User: How can a nanobody grip a site where exposed hydrophobic side chains lie right beside acidic ones? The target is an RNA-binding S4 domain-containing protein from Sphingobacteriaceae, possibly just one domain of it.

Target sequence: MQTFTLKGEFIQMIQLLKVMNWVEHGAMAQWVVEEGLVKYNGEVDLRKRLKVKVGDIVEFDGNKVKII

Starting nanobody: EVQLVESGGGLVQPGGSLRLSCAASGFSISRANSGWFRQAPGQEREFVALIGRRDGSTDYSDSAKGRFTISRDNAKNTVYLQMNSLKPEDTGVYFCAAFYVEDGPGRRTPEFYWGQGTQVTVSS

Predicted structure:
Amino acid sequence: MQTFTLKGEFIQMIQLLKVMNWVEHGAMAQWVVEEGLVKYNGEVDLRKRLKVKVGDIVEFDGNKVKII
Amino acid sequence: EVQLVESGGGLVQPGGSLRLSCAASGFSISRANSGWFRQAPGQEREFVALIGRRDGSTDYSDSAKGRFTISRDNAKNTVYLQMNSLKPEDTGVYFCAAFYVEDGPGRRTPEFYWGQGTQVTVSS
């Protein structure tokens, strides 16, 4: 499982997808979230600007990342 | 085989207009989110316009708002970008992109596709 070290209090979901290189272009991140393809702490979440924090787990397309 | 083929680029004077076309094959464009991106030499590919599959909602970059219009024609399986009031800063290679979710048994698989690009040059 990959990890992402958070330097602030949060990272928005669409920005996390971009920095992890899980999408072809950052503008496309909204599509994968809105299509219900992203899980936040085990559950599908459609909030593209969700504030992801330390301890959270995000999953998309067989990729999983823990925020540390 | 999924393919996206852009056309309609060319040389145009500042203030002019062009209409770009993106013909899709191998899937129905009505089932894909689509968009236009562009890339100038030495720069990263940048977002221009998006059109959503569900309700056809559109989104535009700040540089495109008010001048460009994305649309699609499902019967022709084609996405368009109408570009008006063109500026030299709009010069670049324009790429069509599609995001298609393939539903298989027990899973949904995201597919991202890019076309080959079409050159737009805005110069006097």
């Amino acid at each position: 499982m990959q990890t992402f070290t958070l330097k602030g209090e949060f990272i928005q979901m669409i920005q996390l997808l971009k920095v992890m290189n899980w999408v072809e272009h950052g503008a496309m991140a909204q599509w994968v979230v809105e299509e219900g393809l992203v899980k936040y702490n085990g559950e599908v979440d459609l909030r593209k600007r969700l504030k992801v924090k330390v301890g959270d787990i995000v999953e998309f397309d067989g990729n999983k990342v823990k925020i540390i | 085989e999924v393919q996206l083929v852009e056309s309609g680029g060319g040389l145009v004077q500042p203030g002019g207009s062009l209409r770009l076309s993106c013909a899709a094959s191998g899937f129905s464009i009505s089932r894909a989110n689509s968009g236009w991106f562009r890339q100038a030499p030495g720069q990263e590919r940048e977002f221009v316009a998006l059109i959503g599959r569900r309700d056809g909602s559109t989104d535009y970059s700040d540089s495109a708002k008010g001048r460009f219009t994305i649309s699609r024609d499902n019967a022709k399986n084609t996405v368009y970008l109408q570009m008006n009031s063109l500026k030299p800063e709009d010069t670049g290679v324009y790429f069509c992109a599609a995001f298609y979710v393939e539903d298989g048994p027990g899973r949904r698989t995201p597919e991202f596709y890019w076309g080959q690009g079409t050159q737009v040059t805005v110069s006097s």

Reply: It has to cover the nonpolar surface while leaving the carboxylates either water or a polar partner. Here a largely helical patch presents the target's Met28, Trp31 and Val32, flanked by its Glu24 and Glu35. Every structure and binding outcome discussed here is computed rather than measured. Residues are numbered sequentially along each chain, not by an antibody scheme.

User: With the starting design as the running best, what does F112L do?

Reply: The binder's Phe112, in CDR3, rests against target Glu24, Met28 and Val32. The mutant ranks lower, and the model cannot place it reliably on the target. Leucine keeps the hydrophobic character but probably covers this patch less fully than a broad ring.

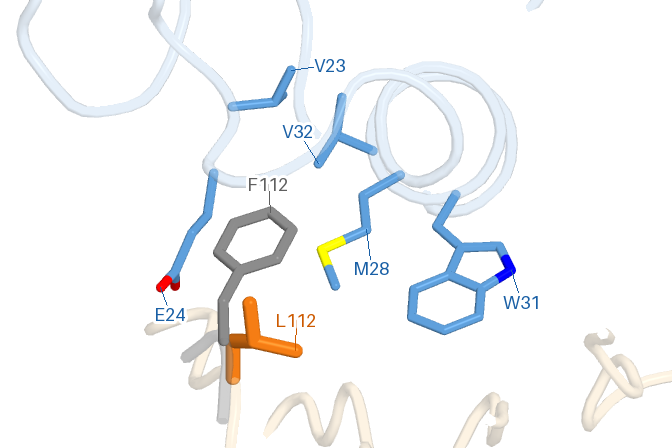
F112L is shown with the old side chain in gray, the new one in orange, and target Val23, Glu24, Met28, Trp31 and Val32 in blue. Here and below, any dashes link polar atoms that lie close in one sampled model; the text follows the consensus of the predictions, so the two can differ.

User: What about F99V?

Reply: Phe99, also in CDR3, touches target Trp31, Val32, Glu35 and Leu37. This mutant ranks about level with the running best, which stays in place. Valine contacts target Met28 and Trp31, suggesting that a smaller nonpolar group can stand in for the ring here.

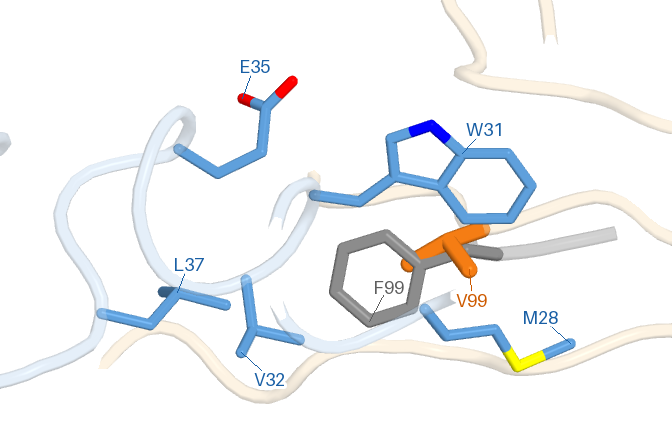
F99V appears with target Met28, Trp31, Val32, Glu35 and Leu37.

User: How does F112R fare?

Reply: It puts a positive charge in place of the ring lying on target Glu24, Met28 and Val32. The calculation strongly disfavors it and yields no dependable binding geometry. Arginine could in principle pair with the glutamate, but losing the ring and pressing a charge against methionine and valine likely costs much more.

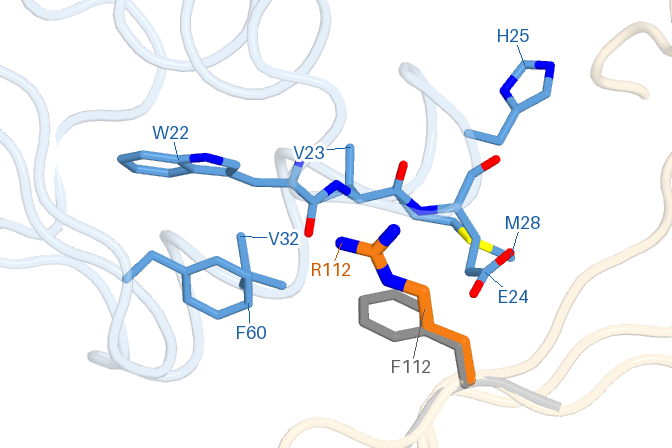
F112R is laid onto the earlier design's pose, near target residues including Glu24, Met28, Val32 and Phe60.

User: And V101H?

Reply: Val101 in CDR3 leans on target Glu35 and Leu37. The mutation is expected to reduce affinity. The complex is too uncertain to assign new contacts, though a larger, more polar imidazole may fit poorly beside the target's leucine.

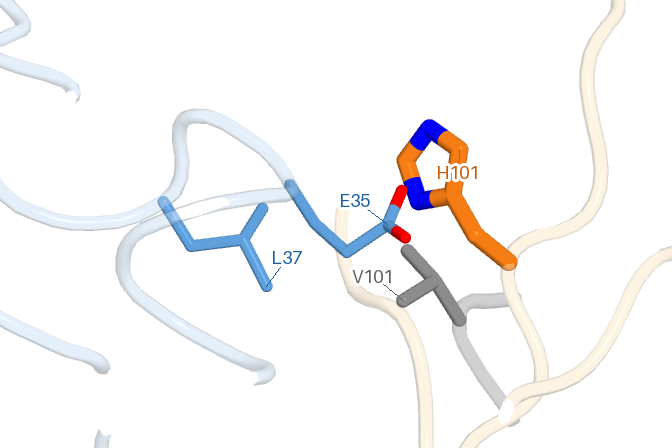
V101H is drawn beside target Glu35 and Leu37.

User: What happens when R108D reverses a charge?

Reply: Arg108 in CDR3 forms a salt bridge with target Glu35, hydrogen-bonds to that residue's backbone and lies against target Leu37. The mutant is less likely to bind, by the model, and has no well-defined placement. Aspartate is presumably too short to replace those contacts, and it would bring a negative charge toward the glutamate.

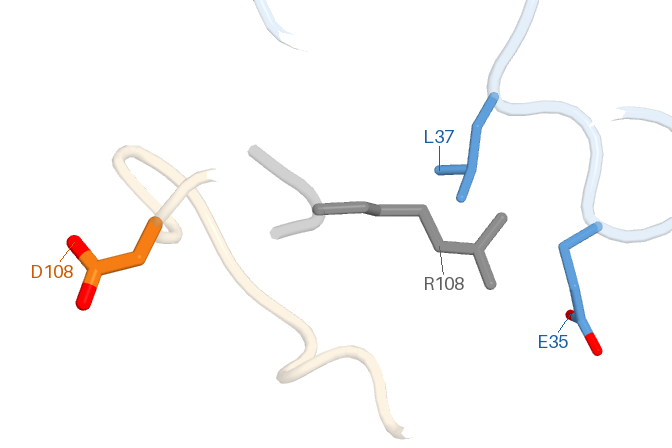
R108D is overlaid on the earlier design's pose, with target Glu35 and Leu37.

User: In CDR1, what does N33V do?

Reply: The binder's Asn33 sits against target Trp31 and hydrogen-bonds to target Glu35. Valine is inferior by the score, with no trustworthy pose to inspect. It is similar in size, but its side chain cannot donate a hydrogen bond, which may account for the drop.

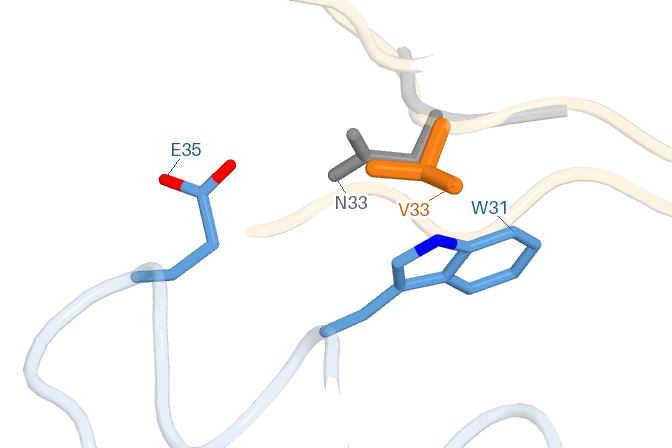
N33V is placed on the earlier design's pose, beside target Trp31 and Glu35.

User: What about G35Y?

Reply: The binder's Gly35, in CDR1, only grazes target Trp31. This mutant ranks far lower, and its position on the target is unresolved. A plausible reading is that glycine leaves room for the target's tryptophan, whereas tyrosine crowds it.

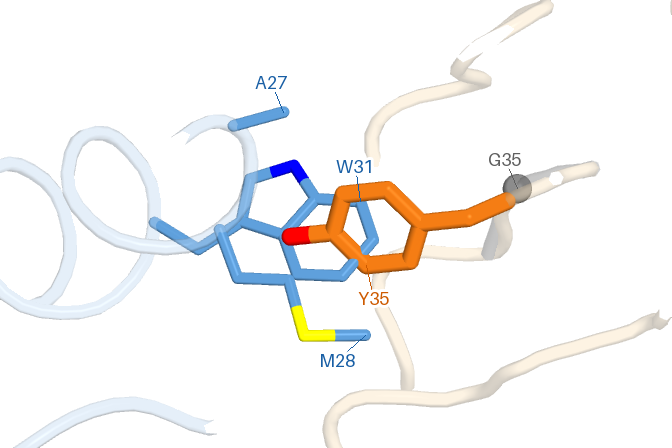
G35Y is superimposed on the earlier design's pose, with target Ala27, Met28 and Trp31.

User: How does N33I compare with the running best?

Reply: It replaces the same asparagine that touches target Trp31 and bonds to target Glu35. The calculation disfavors it, and no reliable complex emerges. Isoleucine offers more nonpolar surface than valine, yet both lose ground, consistent with a need for the polar amide. Their shared branching near the backbone could also contribute.

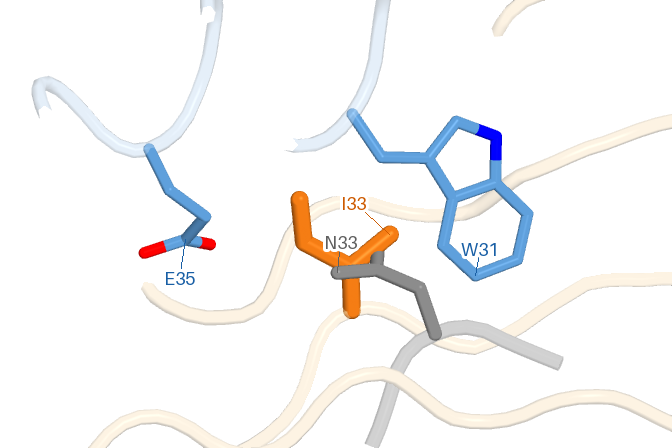
N33I is shown next to target Trp31 and Glu35.

User: And F112Q?

Reply: A neutral amide replaces the binder's ring over target Glu24, Met28 and Val32. This is expected to reduce affinity sharply, and the model settles on no convincing arrangement. Since leucine costs less than glutamine or arginine, hydrophobicity seems to matter at this position, with the ring's size or shape adding something further.

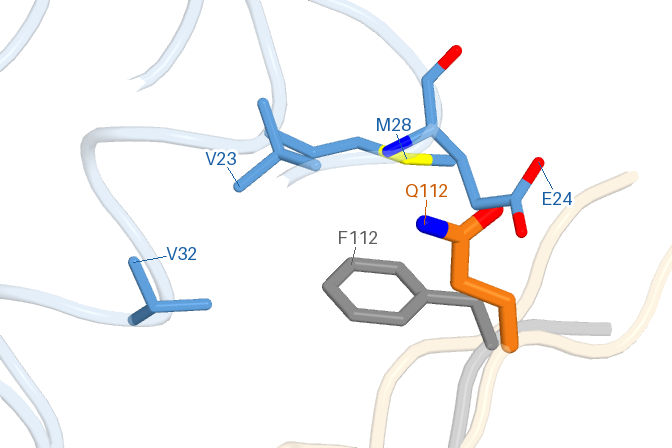
F112Q is laid onto the earlier design's pose, with target Val23, Glu24, Met28 and Val32.

User: What does G35M do?

Reply: It adds a flexible side chain where the binder's glycine just brushes target Trp31. The mutant ranks lower, and its contacts cannot be read with confidence. The penalty is smaller than with tyrosine, perhaps because methionine can bend, but both results suggest that space is tight.

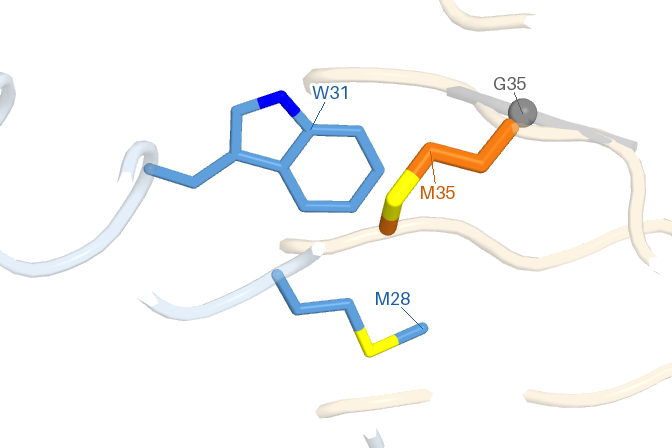
G35M is overlaid on the earlier design's pose, near target Met28 and Trp31.

User: What about F99L?

Reply: The running best still has Phe99 against target Trp31, Val32, Glu35 and Leu37. Leucine is favored by the calculation, so this mutant becomes the running best. It keeps contact with target Trp31 and Val32. Leucine may fit between them more comfortably than the ring while still reaching Val32, which the shorter valine misses.

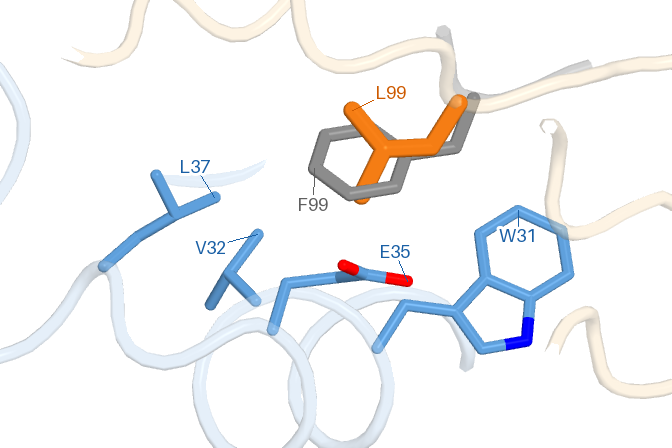
F99L appears with target Trp31, Val32, Glu35 and Leu37.

User: With F99L carried forward, how does L50F fare?

Reply: Leu50 in CDR2 lies against target Trp31. By the score, the mutant is inferior, so leucine stays. Phenylalanine still touches that tryptophan, while the binder's Phe37 gains contact with it and the binder's Arg108 with target Leu37. These added contacts do not explain the drop, although the larger ring might strain the local packing.

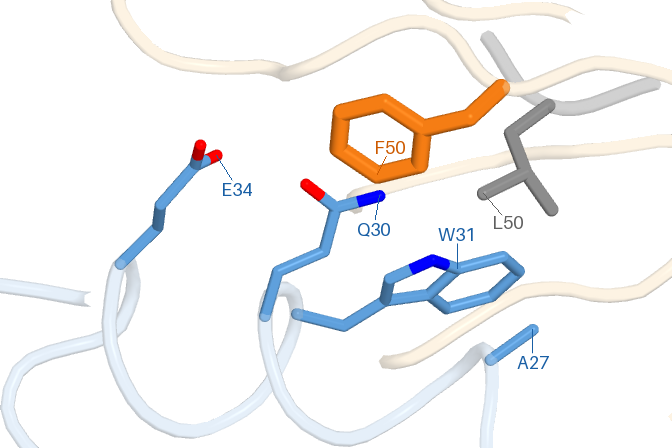
L50F is drawn with target Ala27, Gln30, Trp31 and Glu34.

User: What does P105G do?

Reply: Pro105 in CDR3 has no persistent contact with the target. The mutant ranks higher, making F99L+P105G the running best. Glycine makes no lasting contact either, so the interface offers no direct explanation. Removing proline's backbone constraint may help the loop position its other residues.

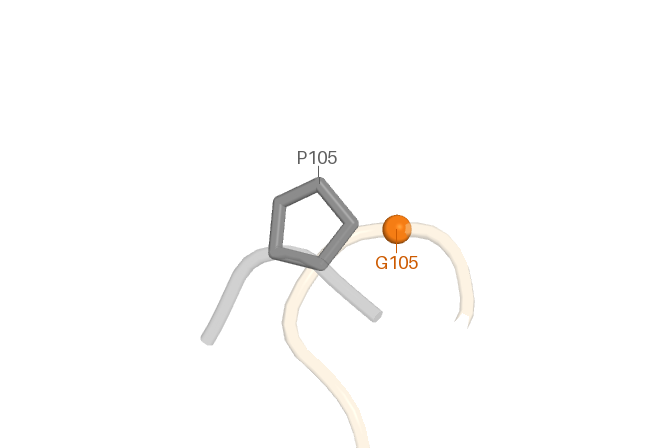
P105G is shown with no target residue close enough to be drawn.

User: And E102R on that background?

Reply: Glu102, another CDR3 residue, does not consistently touch the target. The mutation is expected to enhance affinity and joins the running best. Arginine finds no steady partner itself, but the binder's Arg53 now packs against target Glu35, and the binder's Trp114 loses contact with target His25. Swapping a negative charge for a positive one may suit this acidic site at a distance, though a shift in the loop is also possible.

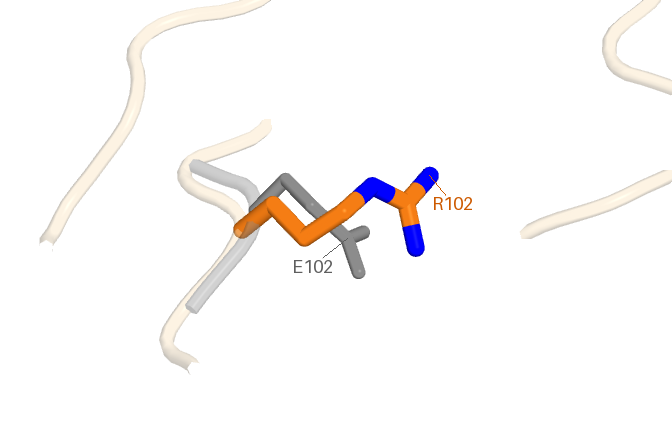
E102R is shown without target residues, as none lies near enough to draw.

User: What happens with R53N?

Reply: Arg53 in CDR2 both rests on target Glu35 and forms a salt bridge with it. The model rates this mutant less likely to bind, so arginine is retained. Asparagine still hydrogen-bonds to the glutamate, but a short neutral amide probably cannot replace the charge attraction and packing.

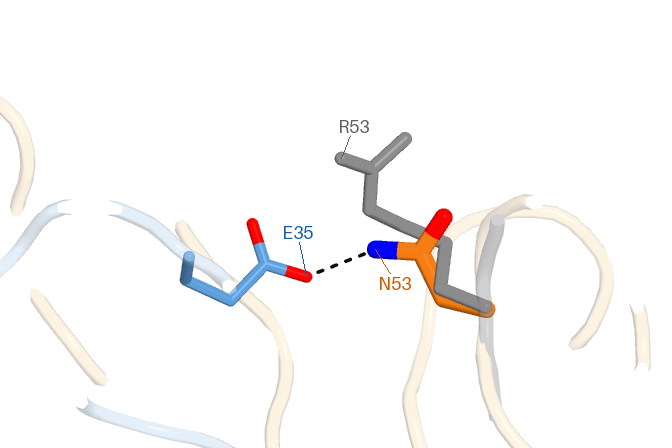
R53N is drawn beside target Glu35.

User: How about S34V?

Reply: The binder's Ser34, in CDR1, makes only glancing contact with target Trp31. The calculation disfavors valine, leaving the running best unchanged. Valine touches the tryptophan just as lightly, so the contacts do not account for the result. Its branched side chain might disturb the neighboring binder residues Asn33 and Gly35.

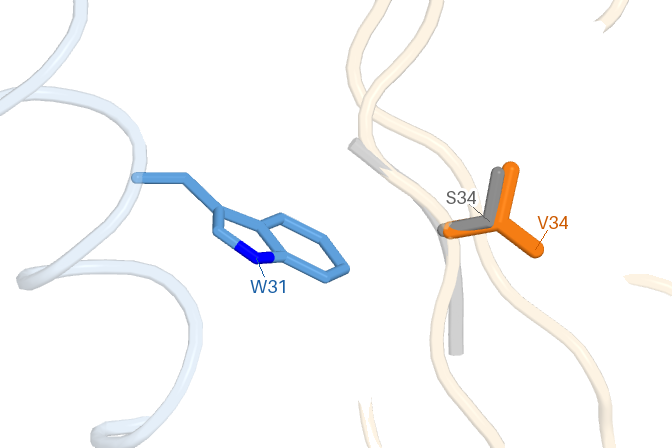
S34V appears next to target Trp31.

User: Which design ranks highest overall?

Reply: F99L+P105G+E102R, which ranks far above the start. Its predicted interface is moderately confident.

Final sequence: EVQLVESGGGLVQPGGSLRLSCAASGFSISRANSGWFRQAPGQEREFVALIGRRDGSTDYSDSAKGRFTISRDNAKNTVYLQMNSLKPEDTGVYFCAALYVRDGGGRRTPEFYWGQGTQVTVSS

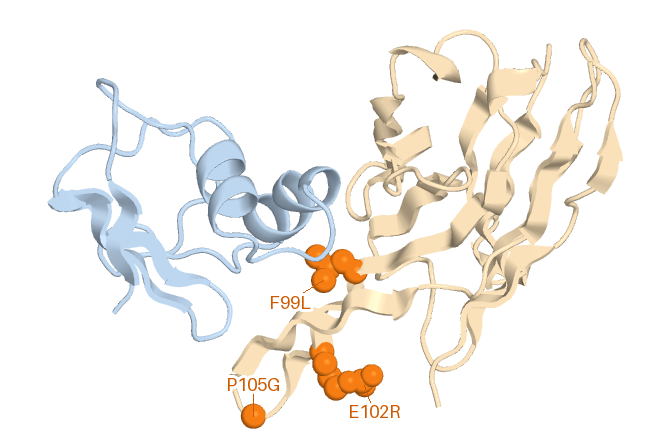
The whole final complex shows the target in pale blue and the binder in pale orange, with orange spheres marking F99L+P105G+E102R.

User: What does this target want from a binder?

Reply: The predictions favor a closely fitted hydrophobic cover over target Met28, Trp31 and Val32. Among the variants compared, that means phenylalanine at binder position 112 and leucine at 50 and 99, with the compact Val101 beside target Leu37. The binder's framework residues Phe37, Phe47 and Trp114 extend the cover around target Ala27 and Met28, its Arg45 backbone bonds to target His25, and its Pro110 meets target Phe60 and Asp61, although no mutant tests these positions.

They also favor surrounding target Glu35 with polar partners: a hydrogen bond from the binder's Asn33 and salt bridges from its Arg53 and Arg108. Away from direct contact, they prefer arginine at 102 and glycine at 105 in CDR3, for less certain reasons.

On the binder, the predictions argue against polar or smaller replacements for Phe112, bulk at Gly35, branched nonpolar residues at 33 and 34, phenylalanine at 50, histidine at 101, and giving up the positive charge at 53 or 108.